# Binder design against a DUF1845 domain-containing protein

Target, a DUF1845 domain-containing protein from Photobacterium: MIKKTHIINEIILHNKRLTTIWQHDYFKSKAIKHIDGLFVFNNIFSVYAYSTRKETSVTVAFARKASEKISNELAELRLFVRAKSQELNTLTDDIELLPFTPSNPQTVAFDREKLTPPNAALVKVFVAIDNYIVELNKARFNGDISPNECEAYRNHAFKQLNIKLNDIHKICINFHQIRKEQLQ

Starting minibinder: MEELTPEEIKVIKKFLEKLVKKIINKEEATKEDVKKFKKFNRLIIEFFDFPYSEYIKIMDEVKDELKSK

Structure prediction before any mutation:
Amino acid sequence: MIKKTHIINEIILHNKRLTTIWQHDYFKSKAIKHIDGLFVFNNIFSVYAYSTRKETSVTVAFARKASEKISNELAELRLFVRAKSQELNTLTDDIELLPFTPSNPQTVAFDREKLTPPNAALVKVFVAIDNYIVELNKARFNGDISPNECEAYRNHAFKQLNIKLNDIHKICINFHQIRKEQLQ
Amino acid sequence: MEELTPEEIKVIKKFLEKLVKKIINKEEATKEDVKKFKKFNRLIIEFFDFPYSEYIKIMDEVKDELKSK
């Protein structure tokens, strides 16, 4: 769909690389095309839509299984981010010598009409990663971690996010391959 | 972890039987045919958690059908 005429929802991200992972062309109209969060968001919706049909068929059965696997991948990523946030808390204290305000907000959008449970989970994962990055920057600003540690922790989170986006995309491909074969 | 219903297993069984017969009925399967068959078997059993016992029943039925010819 080139344009939705009804409802757009928005979230705020505070890191340019995370924003690019959500939408590859956010900062450039001719950015190099690759799998991003928005593309995965639309694929998650497509699989979920098939899973809610009320017929008994190969397509519906496998759509339900694919959607469950997608939800499991997102749950694993959410647990990973939670564990990383808890790890960071052990490296920091309650002493804030300098006030910290997150900067560089970027508003990203998604189609609210496609906000199925697994779609919501994807958006929540991006918000959770953004919160973690903000806390990393705060910890660095307050001297709790080094600039090199901050960069390493951030890059590790981005790597896991990209791996999961690709894994989810593969789930969607596998479903559609069976769906198309069943139709022949 | 939602289990497949008996009705879902039945329709998937028919689909798998159709896939197996396409390969068996070919006079000379290509490398692409074999690769596609192996991929779908892996997806059905391992990725989509189709019961292995039902898969074996399908293979036994197809094997018996071939012997009757």

All structures and binding effects here are predictions from computed interfaces, not measurements.

1. Carrying glutamate in place of Lys18, the binder is predicted to bind less well than the starting design. The lysine donates a hydrogen bond to the backbone of target Gln184, whereas glutamate finds no lasting partner. A carboxylate cannot donate that bond and may also be repelled by target Glu181. Lys18 stays.

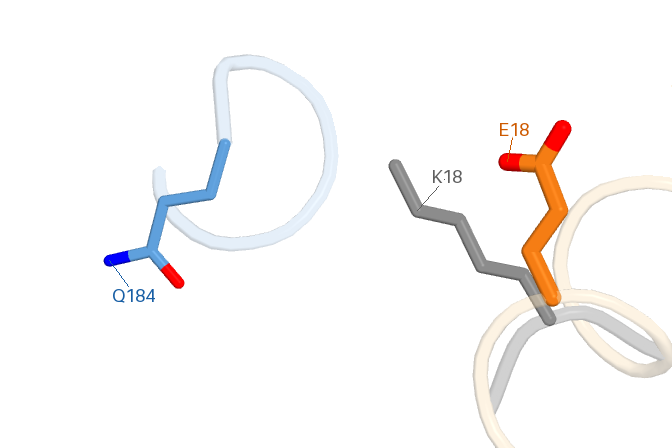
Glutamate (orange) in place of binder Lys18 (gray), with target Gln184 (blue). The close-ups each come from a single predicted structure, whose polar contacts are dashed; the text follows the consensus of the predictions, so the two can differ.

2. With lysine in place of Leu19, the binder's hold on the target is expected to stay about the same. Packing against target Glu181 becomes a salt bridge, but binder Lys22 and Lys36 lose their own bridges to that residue. The lysines seem to be competing for one partner, and the change is not kept.

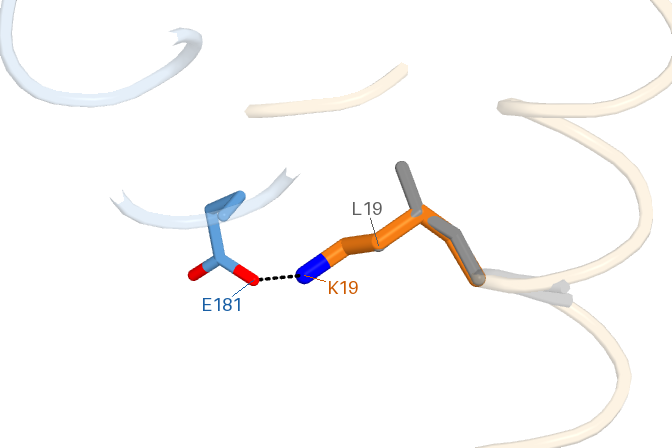
Lysine in place of binder Leu19, with target Glu181.

3. Our model suggests that proline in place of Glu8, lysine in place of Phe15 and phenylalanine in place of Lys22 together greatly hinder recognition. No reliable complex emerges. Originally, Glu8 and Lys22 pair with target Arg64 and Glu181 respectively, while Phe15 lies against target Val58, Ile178, Glu181 and Gln182. A charge in that partly nonpolar site and a proline in the first helix are both plausible causes. All three changes are dropped.

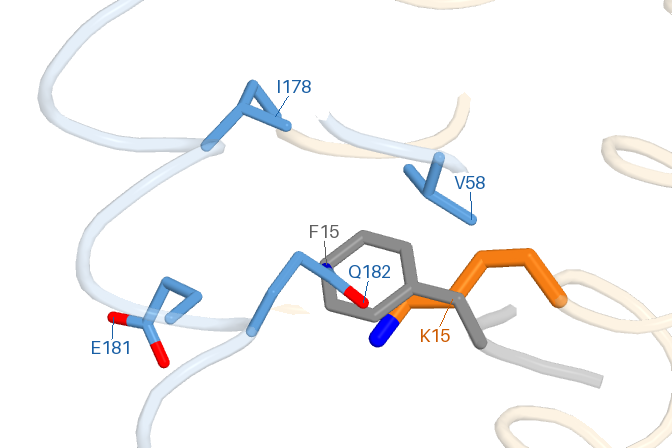
Lysine in place of binder Phe15, with target Val58, Ile178, Glu181 and Gln182.

4. Carrying histidine in place of Phe47, the binder is severely impaired in predicted binding. From the second helix, the phenylalanine rests on target Lys69, Ile171 and Asn174 and makes a backbone hydrogen bond to Lys69. The candidate cannot be placed with confidence, perhaps because a smaller, more polar ring suits this surface poorly, and it is set aside.

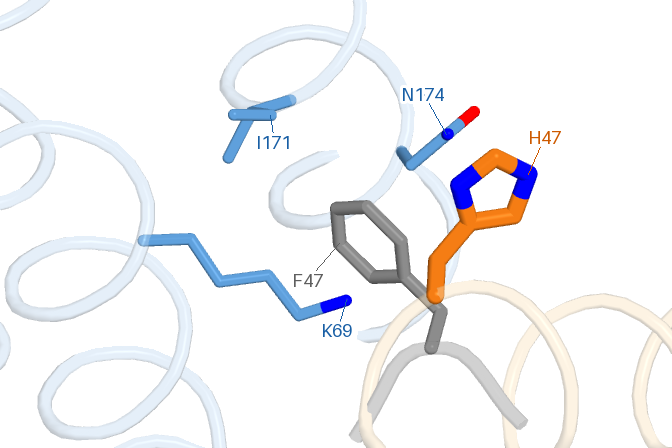
Histidine in place of binder Phe47, with target Lys69, Ile171 and Asn174.

5. With arginine in place of Lys22, the modelled grip on the target holds roughly steady. Either side chain forms a salt bridge with target Glu181, so the larger guanidinium group appears to add little. Lys22 stays.

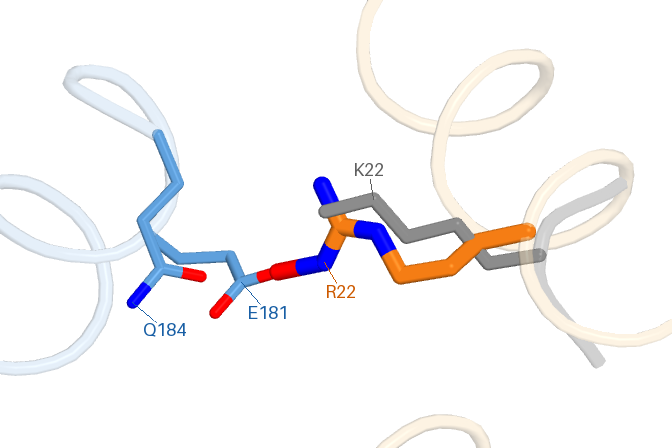
Arginine in place of binder Lys22, with target Glu181 and Gln184.

6. Our model suggests that asparagine in place of Phe48 strongly hinders recognition. The phenylalanine spans two helical stretches of the target, touching Phe62, Lys65 and Ala66 on one and Ile178 on the other. A small polar amide probably cannot fill this largely hydrophobic space. The candidate has no dependable binding mode and is dropped.

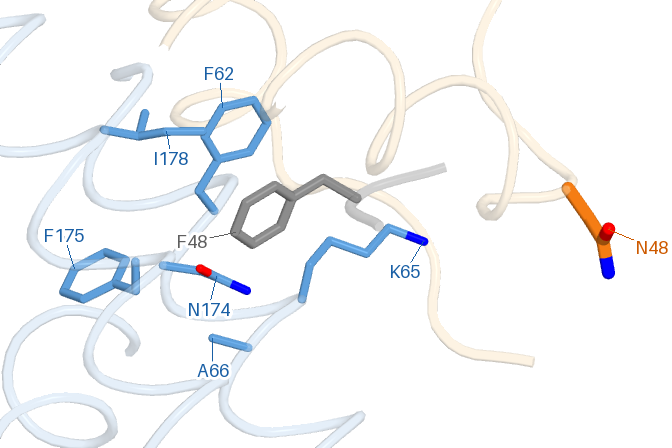
Asparagine in place of binder Phe48, overlaid on the earlier pose, with target Phe62, Lys65, Ala66 and Ile178.

7. Carrying lysine in place of Glu3, aspartate in place of Glu8 and serine in place of Lys22, the binder is essentially unchanged in predicted binding. Aspartate preserves the contact with target Ala61 and the salt bridge to target Arg64. Position 3 gives up only glancing contacts, while serine loses the bridge to target Glu181. That bridge looks dispensable in this combination, but none of the changes is kept.

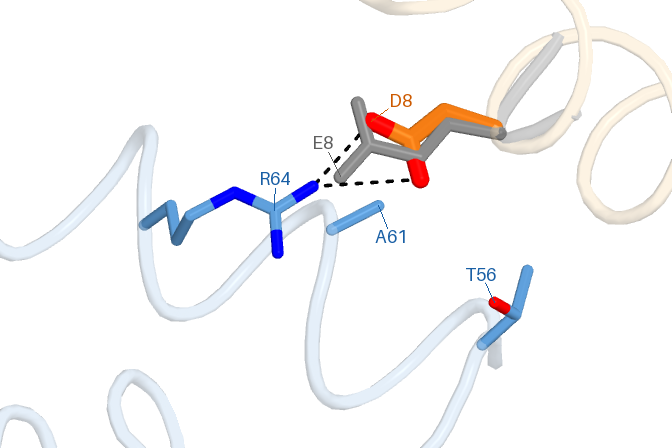
Aspartate in place of binder Glu8, with target Thr56, Ala61 and Arg64.

8. With valine in place of Glu3, serine in place of Ile12 and isoleucine in place of Leu43, the binder's hold is expected to loosen sharply. Beforehand, Ile12 meets target Phe62, and Leu43 meets target Asn174 and Ile178. Serine may remove useful hydrophobic cover, but the new complex is too uncertain to single out a cause. The starting design remains the best design so far.

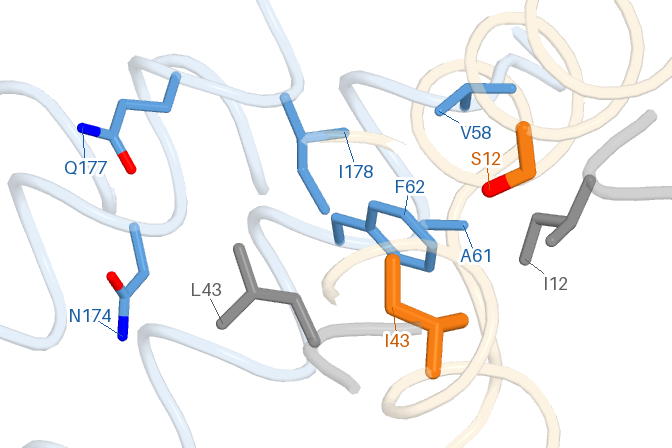
Isoleucine and serine in place of binder Leu43 and Ile12, overlaid on the earlier pose, with target Phe62, Asn174 and Ile178.

9. Our model suggests that serine in place of Glu2 enhances recognition. This loop residue trades a salt bridge with target Arg64 for hydrogen bonds to target Arg64 and Glu68, retaining its backbone bonds to target Lys65 and Glu68. Binder Met1 also settles against target Lys69. A small neutral side chain may sit more comfortably than an acid beside Glu68. This candidate becomes the best design so far.

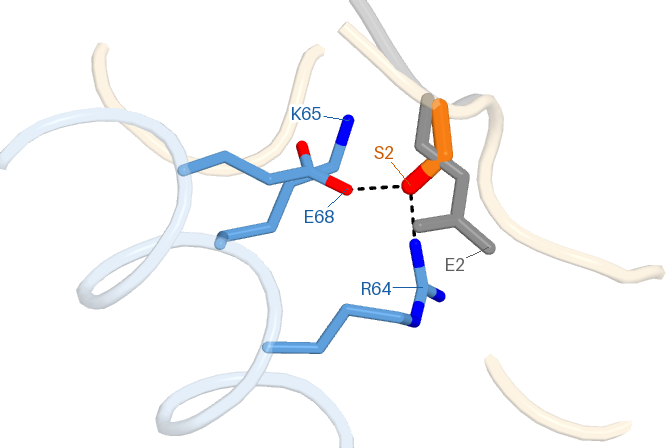
Serine in place of binder Glu2, with target Arg64, Lys65 and Glu68.

10. Carrying tyrosine in place of Ser2, asparagine in place of Val11 and tryptophan in place of Lys18, the binder is predicted to bind far less well than the best design so far. Bulky rings replace two hydrogen-bonding residues, and an amide replaces the valine beside target Thr56 and Ser57. Without a trustworthy arrangement of the complex, the cause stays open. All three changes are discarded.

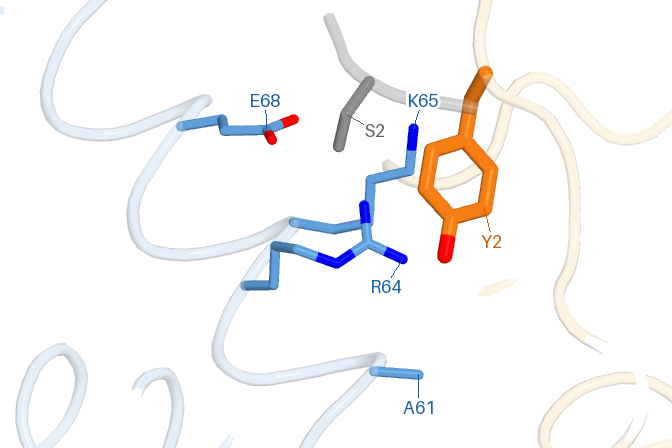
Tyrosine in place of binder Ser2, overlaid on the earlier pose, with target Ala61, Arg64, Lys65 and Glu68.

11. Provided arginine is present in place of Glu3, the binder's hold is expected to loosen. Glutamate only grazes target Arg64 and Lys65, and arginine makes no stable contact. Nearby, binder Met1 loses its packing against target Glu68 and Lys69. Charge repulsion could be shifting the loop, although lysine was tolerated here alongside other changes in candidate 7, so charge alone is a doubtful explanation. Glu3 stays.

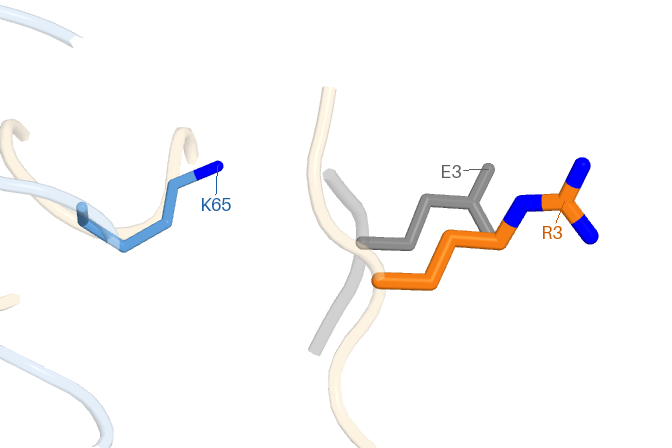
Arginine in place of binder Glu3, with target Lys65.

12. Our model suggests that methionine in place of Phe47 improves recognition. Where the ring lies against target Lys69 and Ile171, methionine reaches target Phe62, Lys65 and Ala66, and binder Phe48 picks up target Ala61. A flexible nonpolar chain may fit this helix face better, even though binder Lys39 and Ile44 lose contact with target Gln177 and Phe62 respectively. Met47 is carried forward with Ser2.

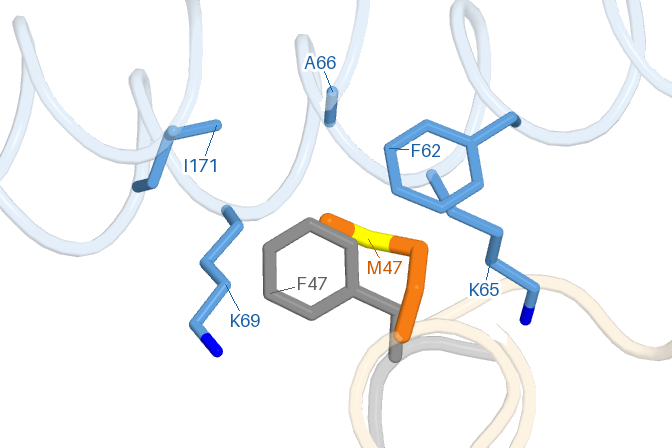
Methionine in place of binder Phe47, with target Phe62, Lys65, Ala66, Lys69 and Ile171.

13. Carrying histidine in place of Leu19, the binder is impaired in computed binding relative to the best design so far. Histidine still rests on target Glu181 and adds a hydrogen bond to it, while binder Ser2 loses bonds to target Arg64, Lys65 and Glu68. The local contacts do not explain the decline. Leu19 stays.

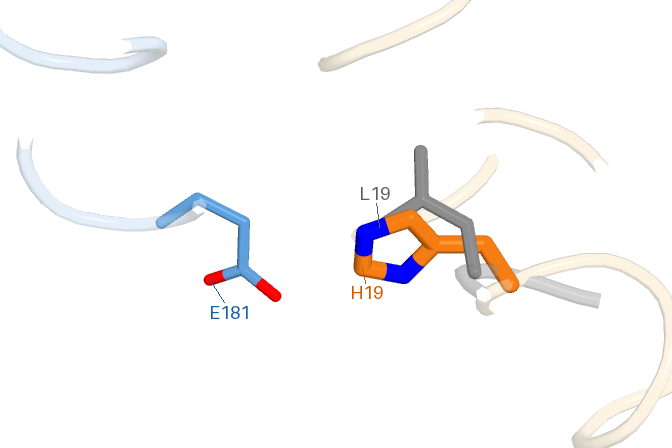
Histidine in place of binder Leu19, with target Glu181.

14. With glutamine in place of Leu4, the binder's predicted hold is about level. The loop's packing against target Lys65 disappears, and binder Asp49 gains a salt bridge to target Lys69. Binder Ser2 loses the same bonds as in candidate 13, which suggests that their loss alone need not be costly. The change is not adopted.

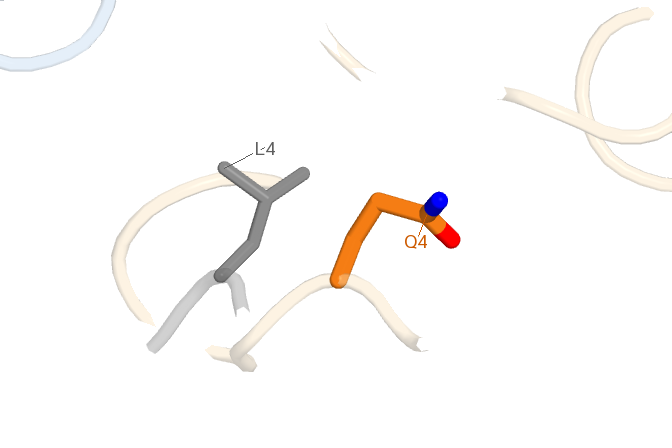
Glutamine in place of binder Leu4, with the earlier binder overlaid on the new pose and no target residue near enough to draw.

15. Our model suggests that arginine in place of Lys14, isoleucine in place of Leu43 and aspartate in place of Glu46 have little effect on recognition. Position 14 has no settled target contact either way, and Asp46 merely brushes target Lys69. Isoleucine keeps the contacts with target Asn174 and Ile178 and adds target Phe62, making it an unlikely sole cause of the loss in candidate 8. None is carried forward.

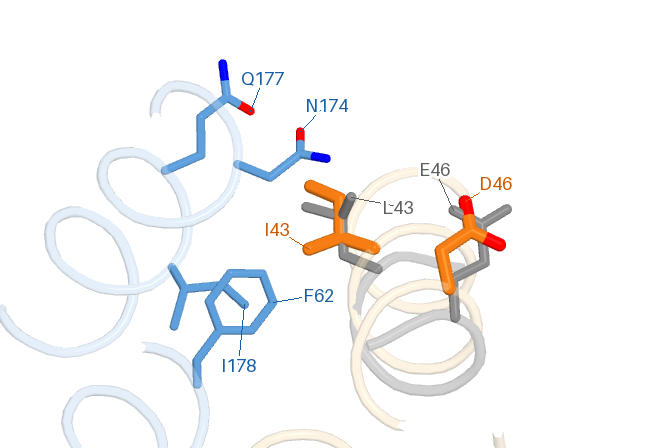
Isoleucine and aspartate in place of binder Leu43 and Glu46, with target Phe62, Asn174, Gln177 and Ile178.

16. Carrying alanine in place of Val11, aspartate in place of Glu46 and leucine in place of Lys63, the binder is improved in predicted binding. Alanine keeps contact with target Ser57 but leaves Thr56. Asp46 skims target Lys69, which gains a salt bridge from binder Asp49, and position 63, in the third helix, has no steady target partner before or after. The contacts do not clearly account for the gain, and no single change can be credited. All three join the best design so far.

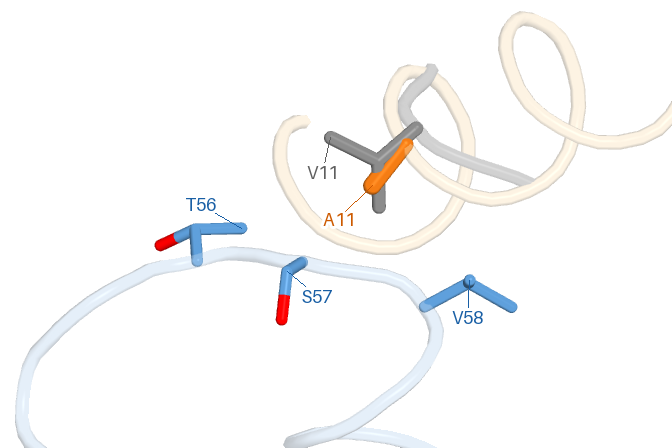
Alanine in place of binder Val11, with target Thr56, Ser57 and Val58.

17. Provided glycine stands in place of Met47, the binder's hold is expected to weaken greatly. Methionine's packing against target Phe62, Lys65, Ala66 and Lys69 dwindles to faint contact at most. Removing the side chain probably leaves a gap, and glycine may also destabilize the helix. Met47 stays.

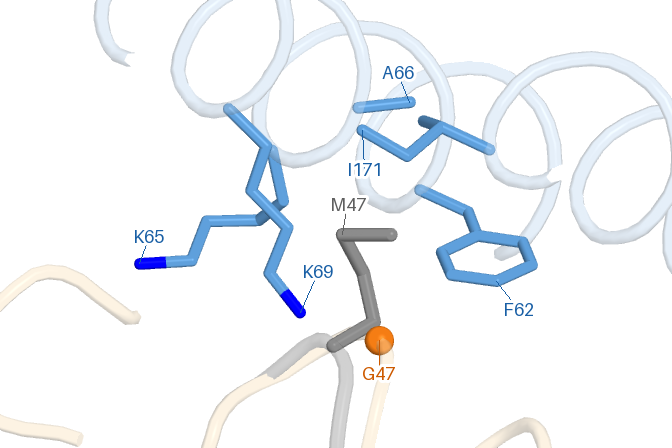
Glycine in place of binder Met47, with target Phe62, Lys65, Ala66, Lys69 and Ile171.

18. Our model suggests that histidine in place of Glu7, alanine in place of Leu19 and tryptophan in place of Phe40 severely hinder recognition. Beforehand, Glu7 hardly reaches target Thr56, Leu19 leans on target Glu181, and Phe40 covers target Gln177, Ile178 and Glu181. Tryptophan might crowd that patch while alanine underfills it, but no credible complex is available to show this. The changes are dropped.

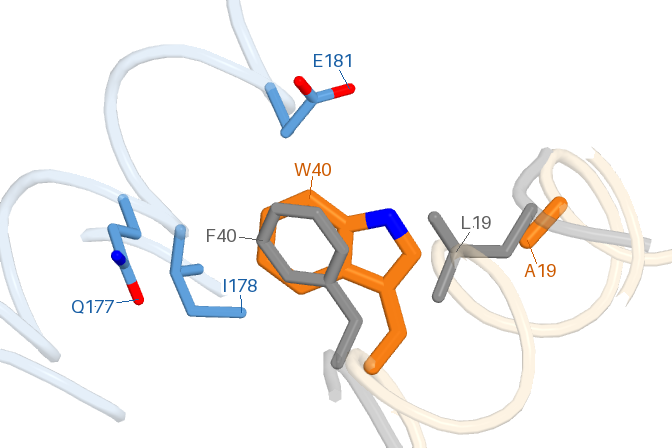
Tryptophan and alanine in place of binder Phe40 and Leu19, with target Gln177, Ile178 and Glu181.

The best design overall is candidate 16, which differs from the start by Ser2, Ala11, Asp46, Met47 and Leu63. Its interface is modelled with confidence, and its predicted binding is far better than that of the starting design.

Final sequence: MSELTPEEIKAIKKFLEKLVKKIINKEEATKEDVKKFKKFNRLIIDMFDFPYSEYIKIMDEVLDELKSK

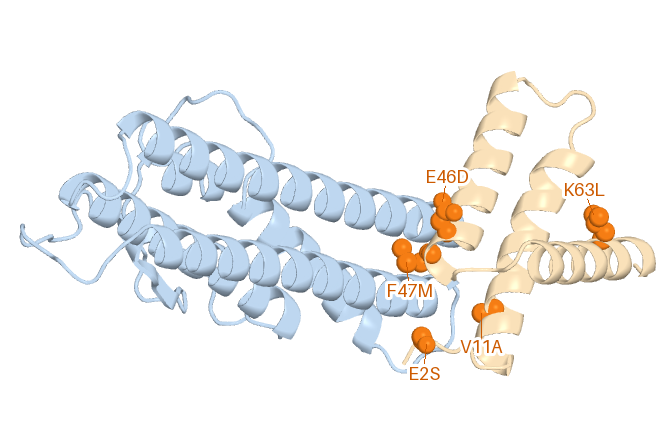
The final complex, with the target pale blue, the binder pale orange and side chains that differ from the start as orange spheres.

The predictions favor a hydrophobic core of binder Phe15, Phe40, Leu43, Ile44, Met47 and Phe48, set against the target surface around Val58, Phe62, Ala66 and Ile178. The clearest evidence is at binder positions 47 and 48. At 47, methionine is preferred to phenylalanine, with histidine and glycine far behind; at 48, phenylalanine is strongly preferred to asparagine. Position 43 appears to accept leucine or isoleucine. Phe15 and Phe40 seem worth keeping, though each was replaced only alongside other changes.

Around that core, the predictions favor a small polar residue at binder position 2, beside target Arg64 and Glu68, and lysine at 18 to bond with the target's backbone near Gln184. Either acid at position 8 can pair with target Arg64. Binder Lys22 and Lys36 already pair with target Glu181, and another lysine beside them brings no predicted gain. The models argue against glutamate at binder position 18, histidine at 19, arginine at 3 and, above all, small or polar replacements in the hydrophobic core.